# Changing a minibinder against TsaE

The target is tRNA threonylcarbamoyladenosine biosynthesis protein TsaE.

Target sequence: METWHLNTIEVRETEAFADKLGGLLKPGDLVTLSGDLGAGKTTFTKALAKALGVTKNVNSPTFTIMKEYRGYVPFYHMDAYRLEDSFEDLGLDEYFEGEGVTIVEWPEMIEEQLPTERLALFISYEGETARQIRLEATGERYEAIVKELKQG

Starting binder sequence: SLEALEAYYLRLFIYYYRAAMELYGELERRRAARAEAGREEMTEEEEREERELIRRINENQHELFANRRRVLAVRALIKAAQ

Structure prediction before any mutation:
């Protein structure tokens, strides 16, 4: 496991980081986003989707478990917060084993159904527009991404 | 017993989940009412009330997540004992 922290002062810096991360993601990658309500997870997800070539507006899924978008590769977005019976098997392996990039907000609701190897992001407040972003990379693929991000 | 402990943490998870969802529903209702009225800005009182509501939602979320993890941990112990 590889961990890293960074701080941003303005929304544009957070979005620039999402753009940089998006440039390193490849088909089959899984990113999870944790953080309090209002910390900026959806804003980050939108920036990441844009970096992956998604041109349609990315919104939290309302009536589907996983929302699919077309980018340079398929982009899969799940917001797990509103799952009434979150212990039930959701059949998610097809997305993780597929040719797209998957973003899961609120992974805490379905943690046991997610691959252990993933890139976990934790976004927390540092001020009105300032954020701390903590990355936890599990698995060689994701550790390499974090090491690349640390270098520049 | 481990099964009794699992049931206890599951009840806590459900309790905090429902509390968070009720508060989230209130937040959504307030935001929808402003949108229907065509208002972009909140008054200072509305801003303070929304921040407090969000704070309460986040507190319940931390509890429901903690208890969800406890359910999973107890289930792993039950499986290991079989």

All structures and binding outcomes here are computed predictions, not measurements.

## R68D and R75D

The first candidate pairs R68D with R75D in the binder's second helix, and the predicted effect on binding is strongly unfavorable. In the starting parent sequence, R68 hydrogen-bonds to target S86 and the M109 backbone and forms a salt bridge with target E112. Both arginines rest against target F87. The aspartates yield no reliable pose, plausibly because D68 is short and repels E112.

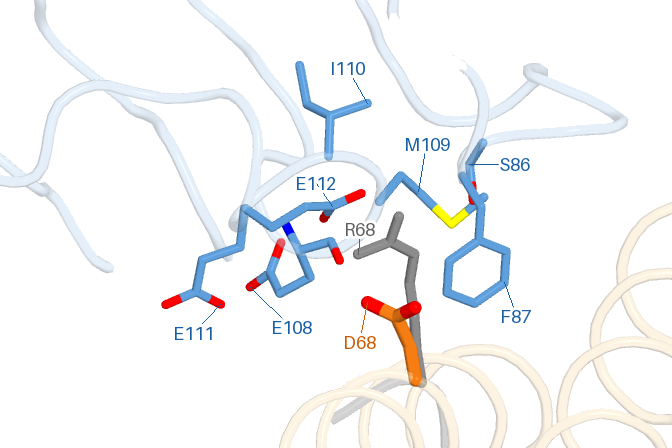
R68D overlaid on the parent pose near target S86, F87, M109 and E112, with the old side chain gray, the new one orange and target residues blue. Throughout, dashed lines are the polar contacts of just the one model drawn; the description keeps to bonds found in a majority of the models.

## Y24W

Following Y24W, the target is predicted to be bound less well than by the parent sequence. On the binder's first helix, Y24 lies against target loop residues L37, Y81 and R82. Tryptophan may be too bulky here, though its placement is uncertain.

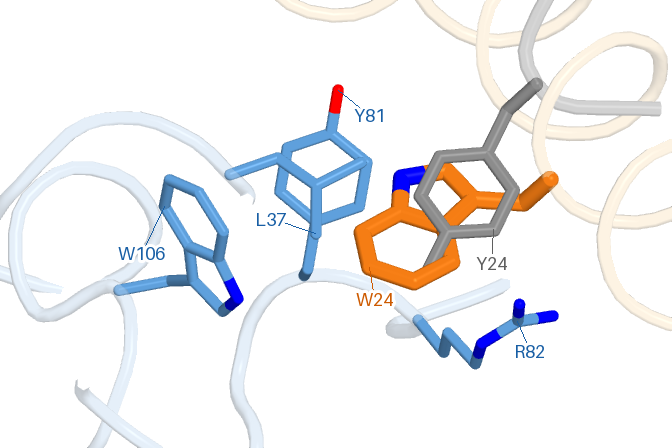
Y24W beside target L37, Y81, R82 and W106.

## R68M

Against the parent sequence, the R68M candidate loses heavily on predicted affinity. No dependable pose emerges. Methionine is long but cannot reproduce arginine's hydrogen bonds or salt bridge, suggesting that packing alone is insufficient here.

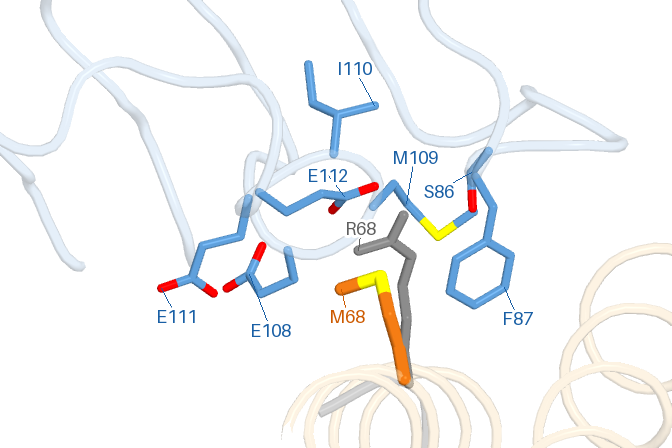
R68M overlaid on the parent pose near target S86, M109 and E112.

## N58H and F65H

If N58H and F65H go ahead, the parent sequence is expected to remain much the better binder. Binder N58 touches target D36 and hydrogen-bonds to the L37 backbone, while binder F65 covers target W106, E108 and M109. Histidines could disturb that bond or make the packing too polar, but the complex is too uncertain to tell.

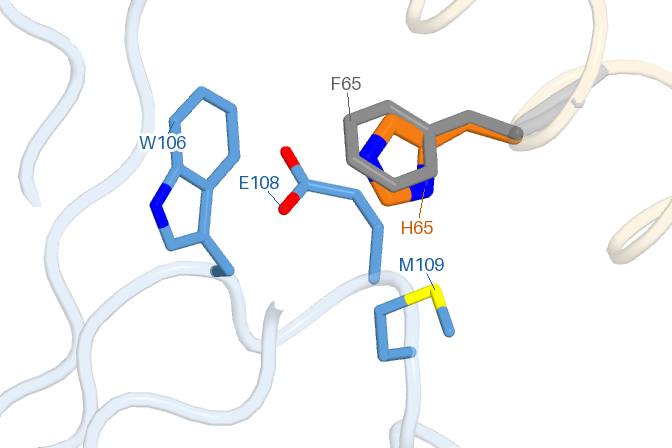
F65H overlaid on the parent pose near target W106, E108 and M109.

## N58I and V71L

Within the binder, N58I and V71L together sharply decrease predicted affinity. Isoleucine cannot supply asparagine's hydrogen bond to target L37, and leucine adds bulk where V71 meets target F87. Either could be responsible, and no trustworthy pose results.

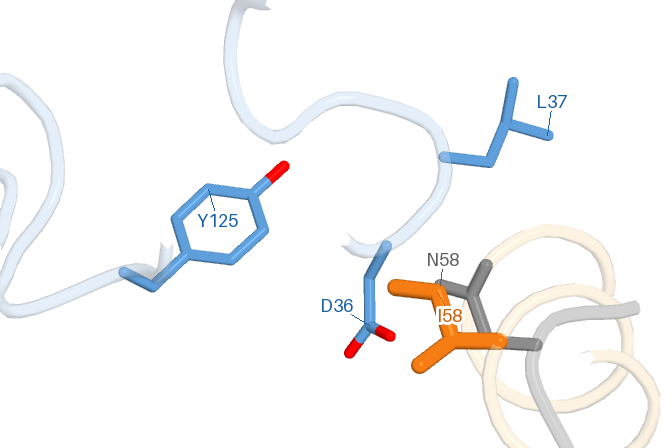
N58I overlaid on the parent pose near target D36, L37 and Y125.

## R68E

For R68E, the computed verdict on binding is strongly unfavorable. The candidate cannot be placed reliably, but glutamate would put a negative charge where arginine pairs with target E112, probably turning attraction into repulsion.

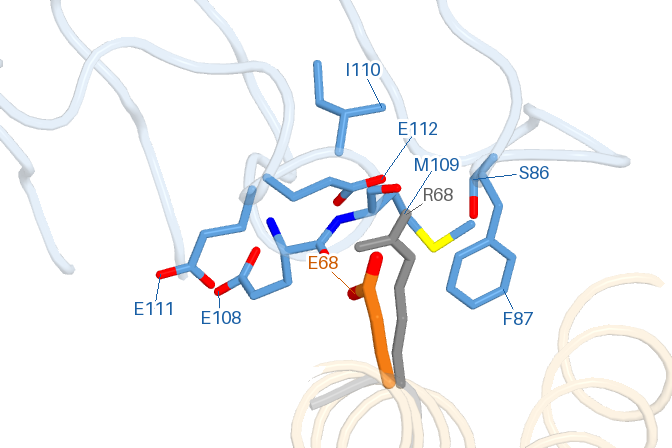
R68E overlaid on the parent pose near target S86, M109 and E112.

## Y17F and L72V

After Y17F and L72V, modelled binding is far weaker than for the parent sequence. Binder Y17 contacts target E84 and M109, and binder L72 contacts target F87 and E112. One change removes a hydroxyl and the other shortens a hydrophobic side chain. Without a credible pose, the cause stays open.

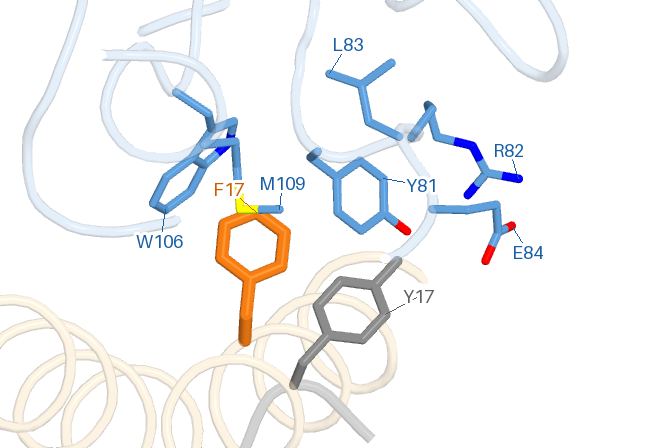
Y17F beside target R82, L83, E84 and M109.

## Q61M

Compared with the parent sequence, Q61M wins by a wide margin on predicted affinity. On the second helix, Q61 hydrogen-bonds to target Y81 and touches both Y81 and W106. Methionine keeps only the W106 contact, while binder Y17 gains one with target L83. A flexible, nonpolar side chain may suit this aromatic patch because it sheds water more easily than an amide. Q61M is carried forward.

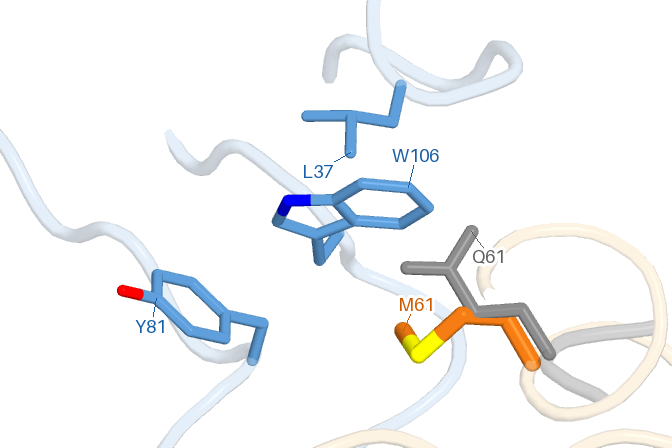
Q61M beside target L37, Y81 and W106.

## I14T and Y24H

With I14T and Y24H in place, the parent sequence is predicted to be far outperformed. Binder I14 only grazes target E84, and threonine makes no lasting contact. H24 retains tyrosine's packing against target L37 and Y81 and adds a hydrogen bond to Y81. Binder M61 now reaches Y81 too, although binder I54 leaves L37. The smaller polar ring seems the likelier contributor, but this pair cannot establish that. Both changes join the parent sequence.

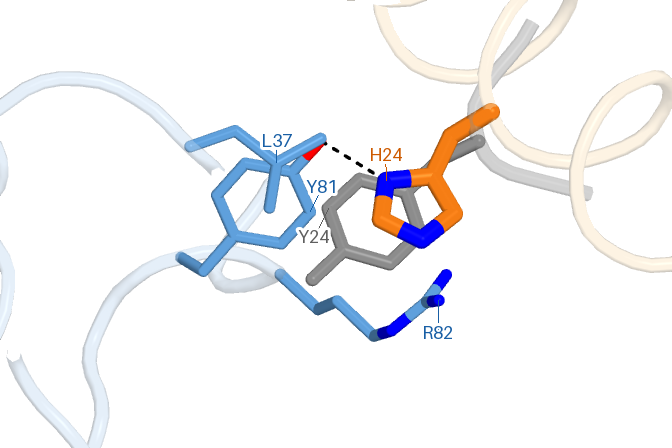
Y24H beside target L37, Y81 and R82.

## Y17K and R68K

Together, Y17K and R68K lower the binder's predicted affinity. K17 hydrogen-bonds to the target loop but gives up tyrosine's packing along R82, L83 and E84. K68 preserves the backbone hydrogen bonds and the salt bridge to target E112, yet loses the bond to the S86 side chain. Binder R18 also loses its salt bridge with target E84. These losses may outweigh the new contacts.

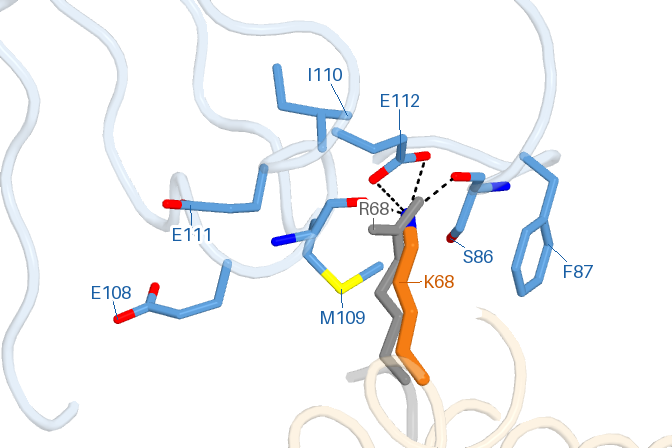
R68K beside target S86, F87, M109 and E112.

## R68L

R68L is assessed for binding, and the prediction is strongly unfavorable. Leucine retains only the contact with target F87, and binder F13 comes away from target F87 and M109. As with methionine, the missing polar network is the likely cause.

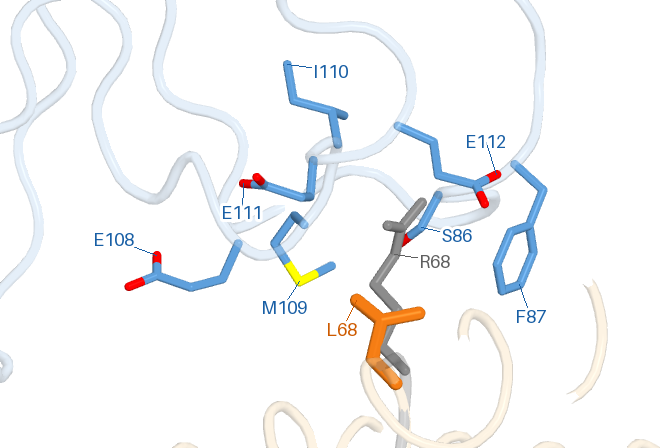
R68L beside target S86, F87, M109 and E112.

## E28I and L72F

Following E28I and L72F, the target is expected to be held less tightly than by the parent sequence. Isoleucine forfeits the salt bridge to target R82. F72 keeps leucine's contacts with target F87 and E112 but not E111, and binder R75 slips off F87. Lost charge pairing and added bulk could both contribute.

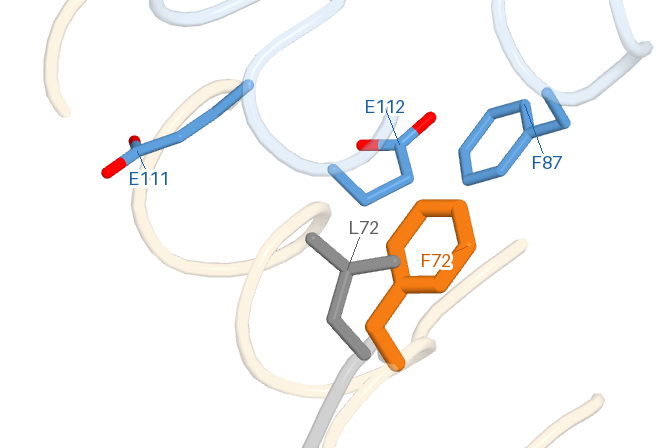
L72F beside target F87, E111 and E112.

## M21A and F65L

Against the parent sequence, the candidate with M21A and F65L loses on computed affinity. Alanine scarcely reaches target Y81, where methionine packs, although the backbone of binder A20 gains a hydrogen bond to it. L65 meets the same target residues as phenylalanine. Reduced hydrophobic coverage at either site may explain the result.

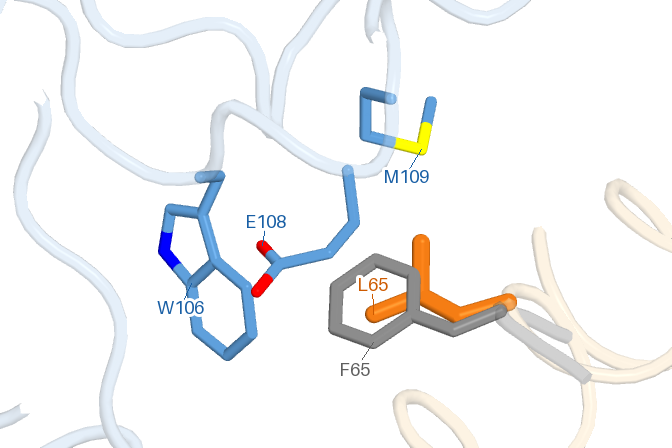
F65L beside target W106, E108 and M109.

## R69Y

If R69Y is made, the parent sequence remains the better binder in the prediction. Arginine only brushes target E111, and tyrosine brushes E108 and E111, so contacts explain little. Positive charge may be useful near this acidic target helix.

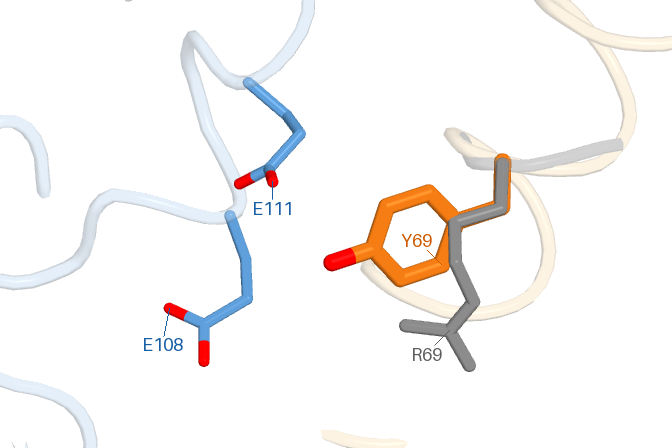
R69Y beside target E108 and E111.

## F65I and R68K

Within the binder, F65I and R68K leave predicted affinity about the same. I65 keeps target W106 and E108 but releases M109, and K68 preserves arginine's hydrogen-bond and salt-bridge partners. Binder L64 picks up target M109 as binder Y17 loses it. Binder H24 gains a hydrogen bond to target R82, and binder R69 a salt bridge to target E111. Gains and losses appear to balance, and the parent sequence stays.

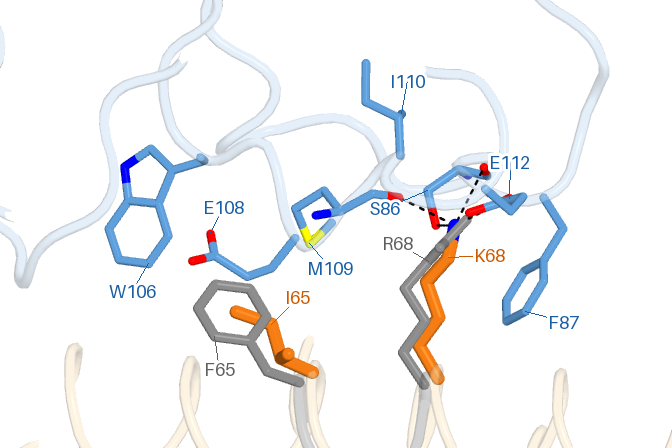
R68K and F65I beside target S86, W106, M109 and E112.

## H24Y

For the reversal H24Y, the predicted effect on binding is unfavorable. Tyrosine still lies against target L37 and Y81, but the hydrogen bond to Y81 disappears, as does binder M61's contact with it. Because binder T14 remains, this candidate isolates an advantage for histidine at position 24.

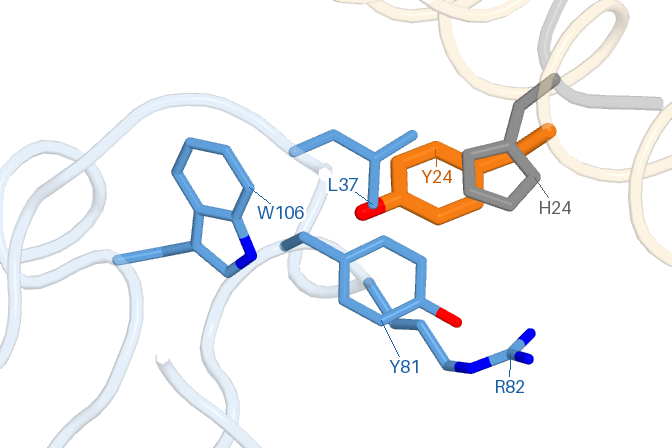
H24Y beside target L37, Y81, R82 and W106.

## F13V and F65I

After F13V and F65I, the target is predicted to be bound better than by the parent sequence. V13 gives up phenylalanine's packing against target F87 and M109, while binder I65 and Y17 both release M109. As in the earlier F65I pairing, binder L64, H24 and R69 gain contacts with target M109, R82 and E111, respectively. That recurrence suggests isoleucine drives the rearrangement, but neither change is tested alone, and the contacts reveal no benefit from valine. Both are carried forward.

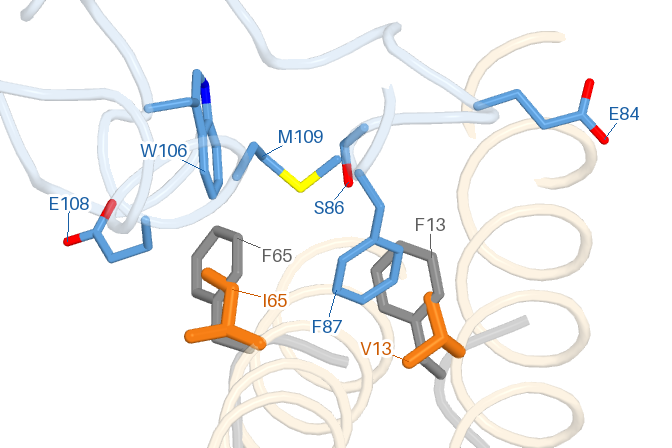
F65I and F13V beside target F87, W106, E108 and M109.

## The resulting design

The best design overall carries F13V, I14T, Y24H, Q61M and F65I. Its interface is modelled with confidence, and its predicted binding is far better than that of the start.

Final sequence: SLEALEAYYLRLVTYYYRAAMELHGELERRRAARAEAGREEMTEEEEREERELIRRINENMHELIANRRRVLAVRALIKAAQ

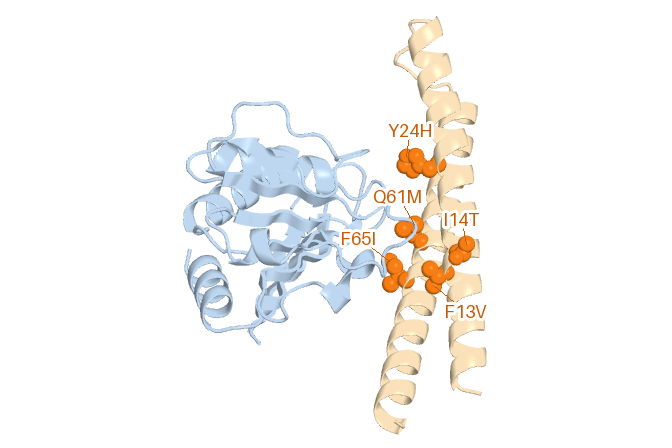
The final complex, with the target pale blue, the binder pale orange and side chains that differ from the start as orange spheres.

## What TsaE wants from a binder

The predictions favor a long, positively charged hydrogen-bond donor at binder position 68, reaching target S86, the M109 backbone and E112. Arginine fills that role, and lysine is tolerated alongside F65I. Acidic or hydrophobic replacements are strongly disfavored.

Around target Y81 and W106, they favor methionine over glutamine at binder position 61 and histidine over larger rings at 24. Isoleucine suits position 65 when paired with V13.

Evidence from paired changes is less specific, but supports keeping binder N58 for the target L37 backbone, E28 for target R82, and Y17, M21 and L72 for packing. Arginine is also preferred to tyrosine at 69, beside the target's acidic helix. Overall, the predictions favor nonpolar packing against target W106, with the surrounding hydrogen bonds and charge pairs preserved.